User: The target is an ACT domain-containing protein from Propionispora.

Target sequence: MRETVKKLLITTELPFDQLEILMRIHLANRASFSITWVKRVQATNFSYYCYVVVEDARREDDICAALELVCVEVLRATKCVWQPIT

Starting binder sequence: SEEEQMKGLSPEQKKKFRKLNKIYRKYEKADDPVADIIEKIAVAHIKVNKDDKIDGKKKEKILKRLVKQMKFLGKISKPLNRLMSKVVQKQKAL

Predicted structure:
């Protein structure tokens, strides 16, 4: 199985503790990916970068759609944008 | 900007806000090297994955090792991100 790594920018009013817990709860049993949280950017809203490792590339679209849905519906994110890794 | 973020605060509140920013920057300075290394590992993962000259079994081992390294460094960065988040929460409460 081919792994892929994607970078996601999330902007939300939620502090990191709440963001991490909610992401874990709502994605708890989805196999084939992991998230590594990297950096917080100081702003009026909280901005976070994370790296998402998709362990099975065949599930990439499903996993990305699920992450986007959680960002919008659960985290109330004002930004949820896939970033280039360069 | 710092000035925009302090709009509407009293002089005493601005002093507290600046104090909190100093604490935030200490945490950020500690975390920045870790975050930079994680990004370099992510770049390396992409490069190894695309390199057709690497044997498939060897490629898989390298990619898995890179992911393990990302996860380890993420565990180091996590408490620093939590602390930075708490500082900003205190700033918003002013």
């Amino acid at each position: 199985m081919r792994e892929t790594v994607k970078k996601l920018l999330i902007t939300t009013e939620l502090p990191f503790d709440q963001l991490e817990i909610l992401m874990r709860i709502h994605l708890a049993n989805r196999a084939s990916f992991s998230i590594t949280w990297v950096k917080r950017v100081q702003a009026t809203n909280f901005s976070y970068y994370c790296y998402v490792v998709v362990e099975d590339a065949r599930r990439e679209d499903d996993i990305c759609a699920a992450l986007e849905l959680v960002c919008v519906e659960v985290l109330r994110a004002t930004k949820c944008v896939w970033q280039p890794i360069t | 900007s710092e000035e925009e973020q302090m709009k509407g605060l009293s002089p005493e509140q601005k002093k507290k806000f600046r104090k909190l920013n100093k604490i935030y920057r200490k945490y950020e300075k500690a975390d920045d090297p870790v975050a930079d290394i994680i990004e370099k590992i992510a770049v390396a993962h992409i490069k190894v994955n695309k390199d057709d000259k690497i044997d498939g079994k060897k490629k898989e081992k390298i990619l898995k090792r890179l992911v393990k390294q990302m996860k380890f460094l993420g565990k180091i960065s996590k408490p620093l991100n939590r602390l930075m988040s708490k500082v900003v929460q205190k700033q918003k409460a002013l």

Reply: All structures and binding effects here are computational predictions, with no experimental measurements behind them.

User: The starting binder is the reference. Its I38 packs against the target's V38 and Y51, and its V88 against the target's R40 and F46. What do I38Q and V88W together do to predicted affinity?

Reply: They lower it sharply, leaving no reliable model of the complex. Glutamine may be too polar for a hydrophobic patch, or tryptophan too bulky for valine's place, but the two effects cannot be separated.

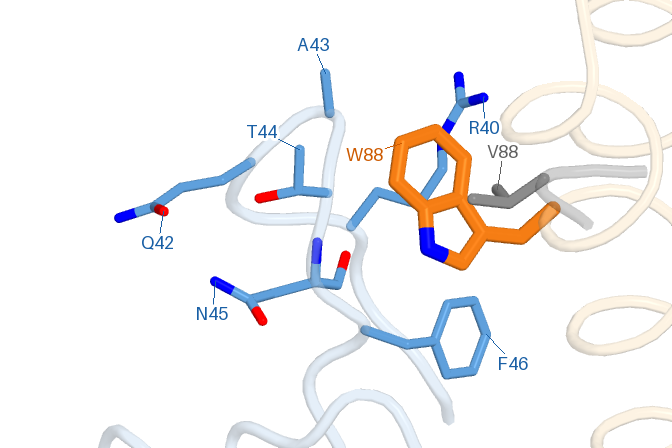
Binder edit V88W is shown with the old side chain in gray, the new one in orange, and target residues, including R40 and F46, in blue. Here and below, any dashes link polar atoms that lie close in one sampled model; the discussion ignores those that don't recur across predictions.

User: Binder A42 rests on the target's Y51 and I85, while binder S85 touches the target's F16 and hydrogen-bonds to its backbone. Does A42L with S85G raise, lower or preserve predicted binding?

Reply: It lowers it greatly, and the binding mode becomes uncertain. Leucine could crowd a close contact, while glycine removes a hydroxyl and tends to destabilize helices. Either edit could be responsible.

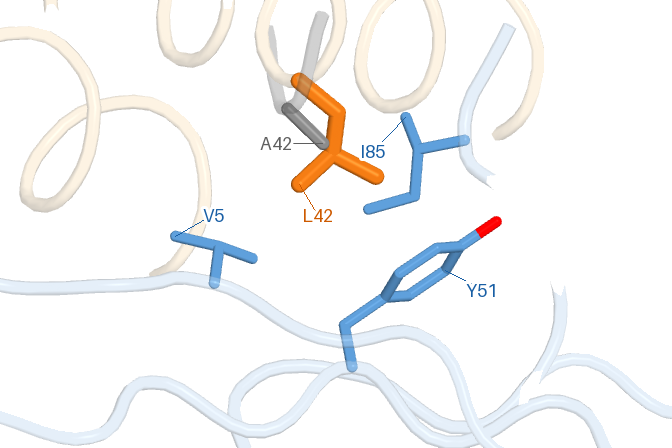
Binder edit A42L appears with target residues V5, Y51 and I85.

User: Binder E39 forms a salt bridge with the target's K7 and lies against its Y51. Is the E39L variant modelled as tighter or looser than the reference?

Reply: Much looser, with no dependable placement on the target. Leucine might still lie against an aromatic ring, but it cannot pair with lysine, so the lost charge is a likely cause.

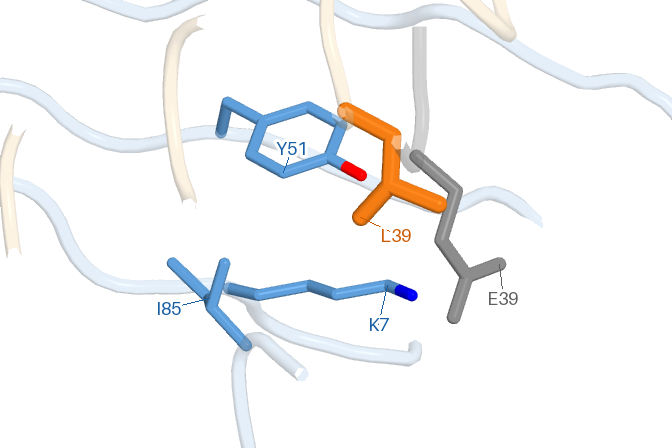
Binder edit E39L is drawn beside the target's K7, Y51 and I85.

User: Binder N49 touches the target's R2 and hydrogen-bonds to the backbone of its E3. Is complex formation predicted to be favoured or disfavoured by N49I?

Reply: Strongly disfavoured, and the new contacts cannot be read with confidence. Isoleucine's side chain cannot hydrogen-bond, which probably costs the binder an anchor near the target's N-terminus.

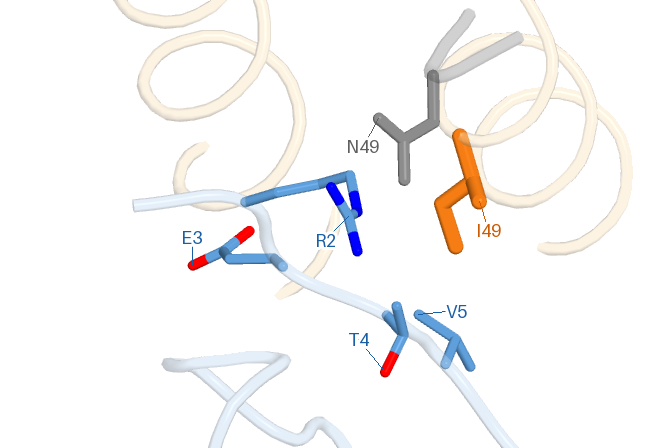
The N49I variant is overlaid on the reference pose, near target residues R2, E3, T4 and V5.

User: What does S85L do to computed affinity, given the serine's packing and backbone hydrogen bond with the target's F16?

Reply: It lowers it steeply, and no convincing complex emerges. Leucine gives up the hydroxyl and needs more room, a likely mismatch where the binder's third helix approaches the target backbone so closely.

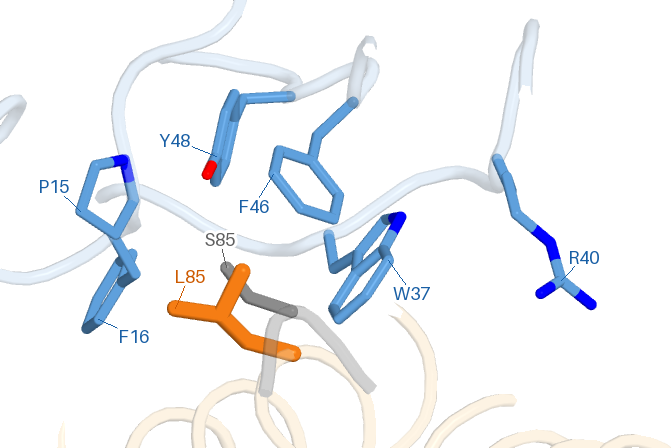
Binder edit S85L is shown among target residues including P15, F16 and F46.

User: Binder N81 contacts the target's F16 and K39 and hydrogen-bonds to its backbone at V38 and R40. Binder Q89 rests on the target's P15. Does N81V with Q89V raise, lower or preserve modelled binding?

Reply: It roughly preserves it, so the reference stays. V81 packs against the target's F16, T36, W37 and V38, and V89 keeps the contact with P15. Elsewhere, binder K71 gains a salt bridge to target E55, while binder S77 loses its hydrogen bond to the target's V38 backbone. The new contacts may offset the lost hydrogen bonds, though neither edit is seen alone.

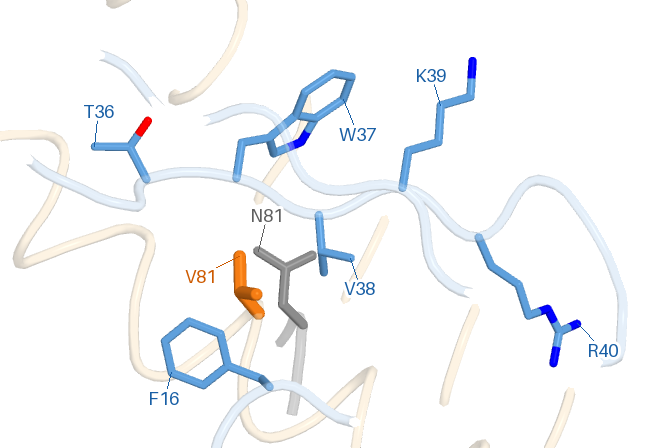
Binder edit N81V appears with the target's F16 and its T36 to R40 stretch.

User: Binder Y24 packs on the target's Q42 and hydrogen-bonds to the backbone there and at R40. Binder D32 forms a salt bridge with target K39. Is the variant with Y24N and D32W expected to bind more tightly or more loosely than the reference?

Reply: More loosely. N24 only grazes the target's V41, and W32 finds no lasting partner. Binder S77 and N81 also lose their hydrogen bonds to the target's V38 backbone. Shorter reach at 24 and the missing charge at 32 could each contribute.

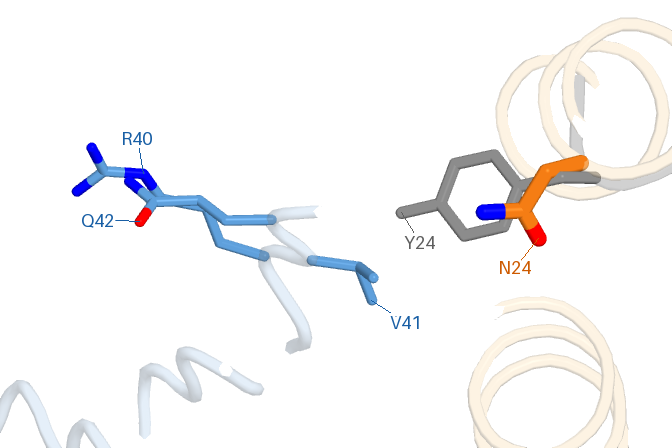
Binder edit Y24N is drawn near target residues R40, V41 and Q42.

User: D32P replaces that same partner of the target's K39, with no other edit. Do the predictions favour or disfavour complex formation?

Reply: They disfavour it. P32 makes no stable contact with the target, and binder N81 again loses its bond to the target's V38 backbone. Proline may strain the helix, but the lost salt bridge is a likely cost shared with the tryptophan variant.

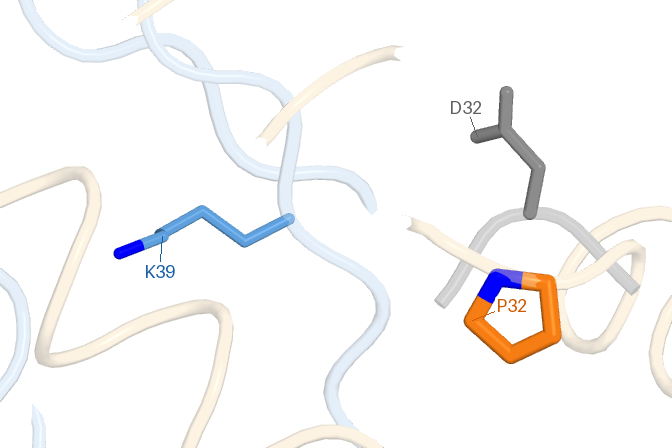
Binder edit D32P is shown beside the target's K39.

User: Binder K78 lies against the target's F16 and E20, forming a salt bridge with E20 while sitting near the target's positively charged R24. What does K78M do to predicted affinity?

Reply: Nothing meaningful, and the edit is not kept. M78 still packs against F16 and E20. Methionine resembles the hydrocarbon stem of lysine, and losing the attraction to E20 may be balanced by relief of the repulsion from R24.

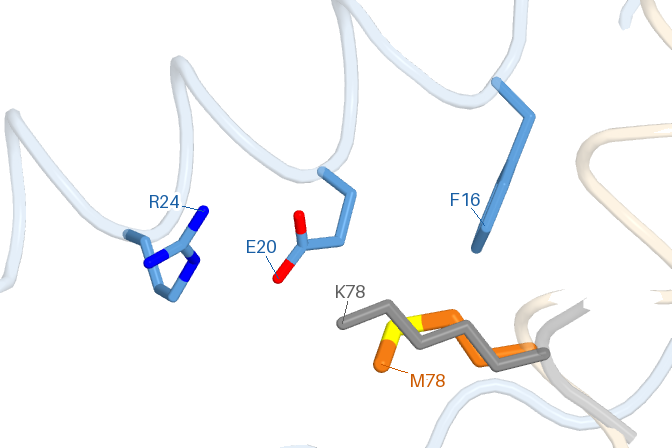
Binder edit K78M appears with target residues F16, E20 and R24.

User: Does S85M, replacing the serine that bonds to the target's F16 backbone, raise, lower or preserve computed binding?

Reply: It lowers it, though less than leucine does. M85 reaches the target's P15, F16, V38, F46 and Y48, but the hydrogen bond is gone, and binder I38 and E39 slip off the target's V38 and Y51, respectively. Flexible methionine may fit more easily than branched leucine, yet its broader packing apparently cannot replace a small polar side chain.

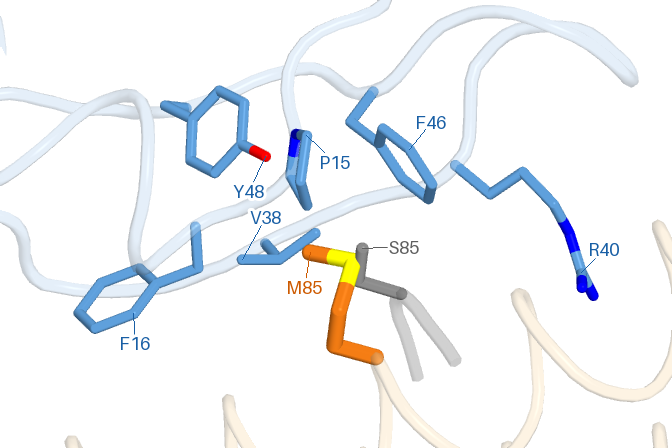
Binder edit S85M is drawn among target residues P15, F16, V38, R40, F46 and Y48.

User: Binder I38 sits against the target's V38 and Y51. Is the I38F variant modelled as a tighter or looser binder than the reference?

Reply: Far looser, with no trustworthy bound arrangement. Phenylalanine is also hydrophobic, so shape probably matters here: a large, flat ring may not fit where isoleucine does.

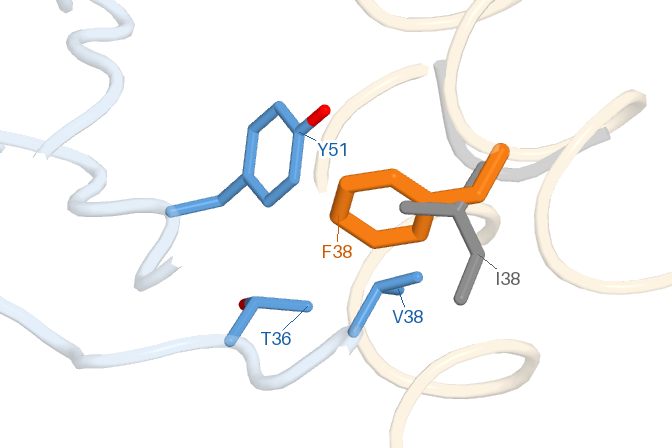
Binder edit I38F is shown with the target's T36, V38 and Y51.

User: Y24L replaces the tyrosine that touches the target's Q42 and bonds to the backbone at R40 and Q42. Is complex formation expected to be favoured or disfavoured?

Reply: Neither, so the reference is unchanged. L24 packs against the target's R40, and binder K92 gains a salt bridge to target E13. The tyrosine's hydrogen bonds seem dispensable, at least when other contacts take their place.

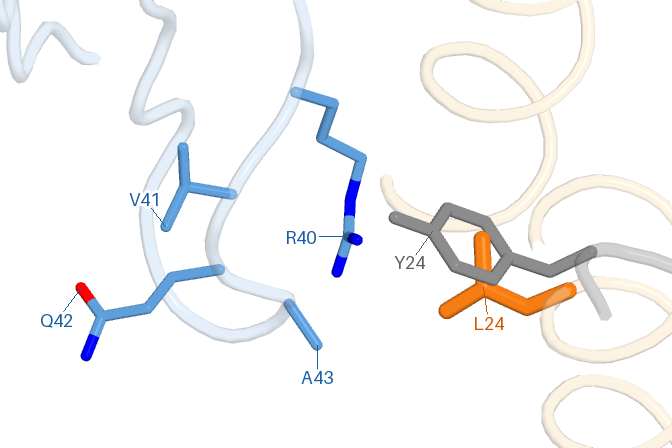
Binder edit Y24L appears beside target residues R40, V41, Q42 and A43.

User: Binder D31 only brushes the target's V38 and K39. What does D31E do to modelled affinity?

Reply: It raises it, and this variant becomes the reference. E31 hydrogen-bonds to the target's W37 backbone, probably because the extra methylene lets it reach the strand. Nearby contacts rearrange too: binder N81 now bonds to the target's I35 backbone and packs on V38, while binder I38 and S77 lose their contacts with that valine. The gain may reflect this wider shift as well.

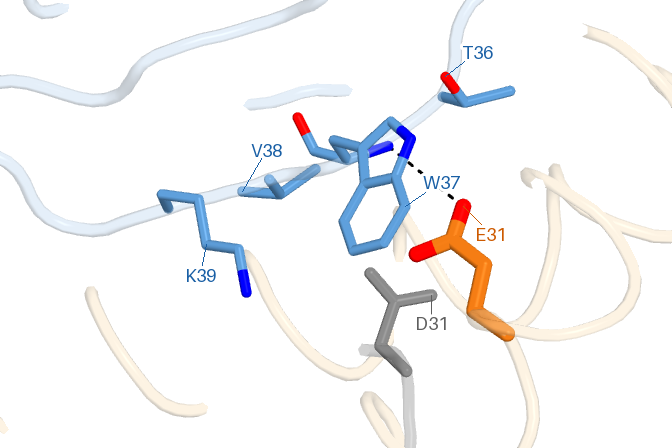
Binder edit D31E is drawn with target residues T36, W37, V38 and K39.

User: Starting from that E31, with its bond to the target's W37 backbone, does E31Q raise, lower or preserve predicted binding?

Reply: It essentially preserves it, and the reference keeps E31. Q31 bonds to the target's V38 backbone and packs against K39, while binder E28 loses a salt bridge to that lysine. Glutamine matches glutamate in length, which suggests that reach and hydrogen bonding matter more here than charge.

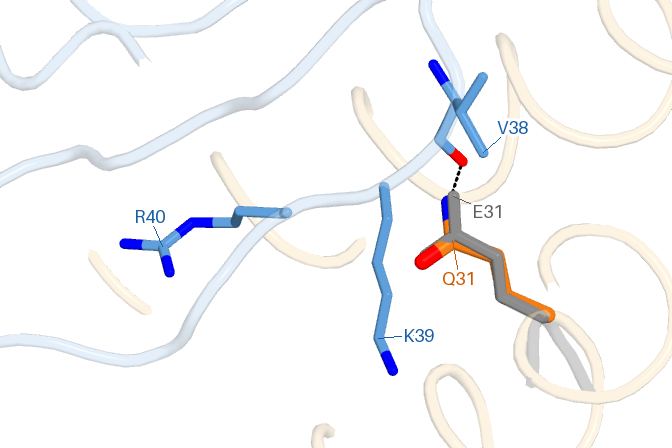
Binder edit E31Q is shown near the target's V38, K39 and R40, with the reference binder overlaid on the new pose.

User: In the current reference, binder N49 still hydrogen-bonds to the target's E3 backbone. Is the N49F variant computed to be tighter or looser?

Reply: Much looser, and its position on the target is unresolved. Phenylalanine and isoleucine differ in shape but give the same result, which points to the missing polar amide as a common cause.

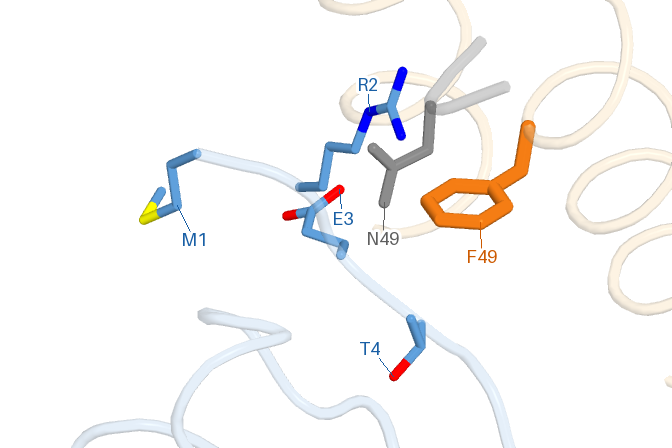
Binder edit N49F appears with target residues M1, R2, E3 and T4.

User: Binder N81 now packs against the target's F16 and V38 and bonds to its I35 backbone. Is complex formation predicted to be favoured or disfavoured by N81A?

Reply: Disfavoured. A81 retains only the contact with F16. Valine also lacks an amide but is tolerated, albeit alongside Q89V and in the earlier reference, so alanine is probably too small to make up for the hydrogen bond through packing.

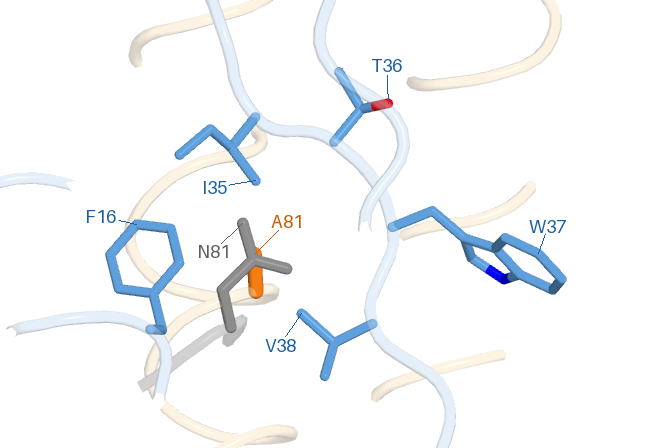
Binder edit N81A is drawn with the target's F16 and its I35 to V38 stretch.

User: Binder A35 rests on the target's W37, and binder I38 now contacts the target's T36 and Y51. What do A35G and I38R do to expected affinity?

Reply: They lower it drastically, with no credible pose to inspect. Glycine removes a packing methyl group and may loosen the helix, while arginine brings a long, charged side chain to a packed site. The blame cannot be divided, although every variant that replaces I38 fares badly.

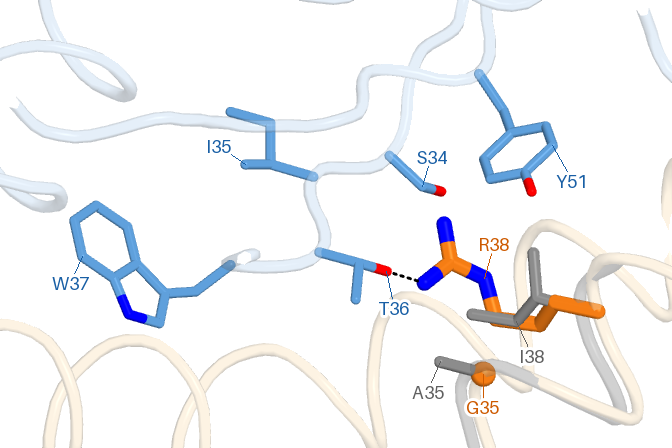
Binder edits I38R and A35G are shown near target residues including T36, W37 and Y51.

User: Binder Q5 makes only glancing contact with the target's R40, and binder Q89 rests on the target's P15. Does Q5E with Q89M raise, lower or preserve modelled binding?

Reply: It raises it, and both edits enter the reference. E5, in the first helix, packs against and hydrogen-bonds to the target's T44, while M89 stays on P15. Binder E31 and V88 gain packing on the target's K39 and A43, respectively, though binder N81 loses its bond to the I35 backbone. A carboxylate is a good hydrogen-bond acceptor and methionine suits proline's nonpolar ring, so either edit may help.

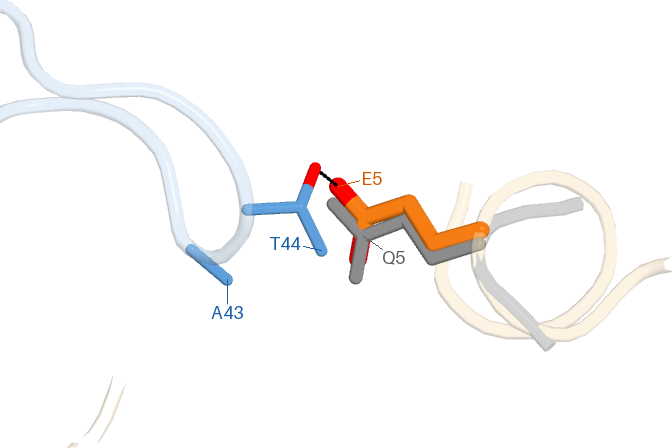
Binder edit Q5E appears beside the target's A43 and T44, with the previous reference overlaid on the new pose.

User: Which design is best overall, and what does this target want from a binder?

Reply: The best carries Q5E, D31E and Q89M, and is predicted to bind far better than the start, with a confidently modelled interface.

Final binder sequence: SEEEEMKGLSPEQKKKFRKLNKIYRKYEKAEDPVADIIEKIAVAHIKVNKDDKIDGKKKEKILKRLVKQMKFLGKISKPLNRLMSKVVMKQKAL

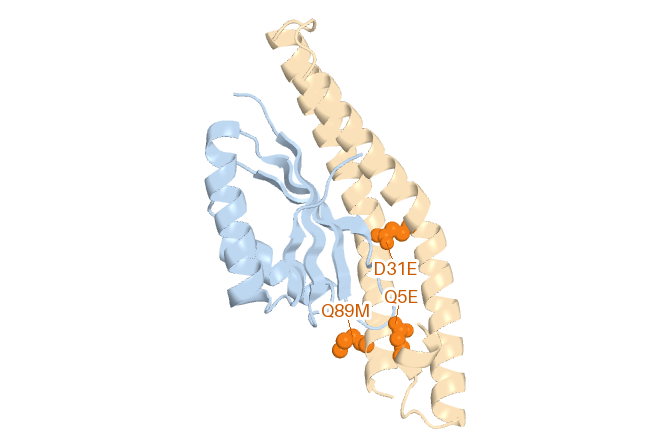
The whole final complex has the target in pale blue, the binder in pale orange, and side chains that differ from the start as orange spheres.

The predictions favour a close-fitting second helix, with isoleucine at binder position 38 against the target's V38 and Y51. A42 packs alongside, though its own role is not isolated. Around them, the favoured residues are acids at 32 and 39 for the target's K39 and K7, and asparagine at 49 for its E3 backbone. Position 31 suits glutamate or glutamine, long enough to reach the target backbone, which E31 meets at K39 in the final model.

On the third helix, the predictions favour small, polar S85 at the target's F16 backbone, and asparagine or possibly valine at 81. E5 against the target's T44 and M89 against its P15 are supported only as a pair. Binder positions 24 and 78 are more forgiving, accepting leucine and methionine, respectively.

The changes to avoid, on these predictions, are extra bulk at 38 or 85, alanine at 81, and hydrophobic replacements for the polar anchors at 32, 39 and 49.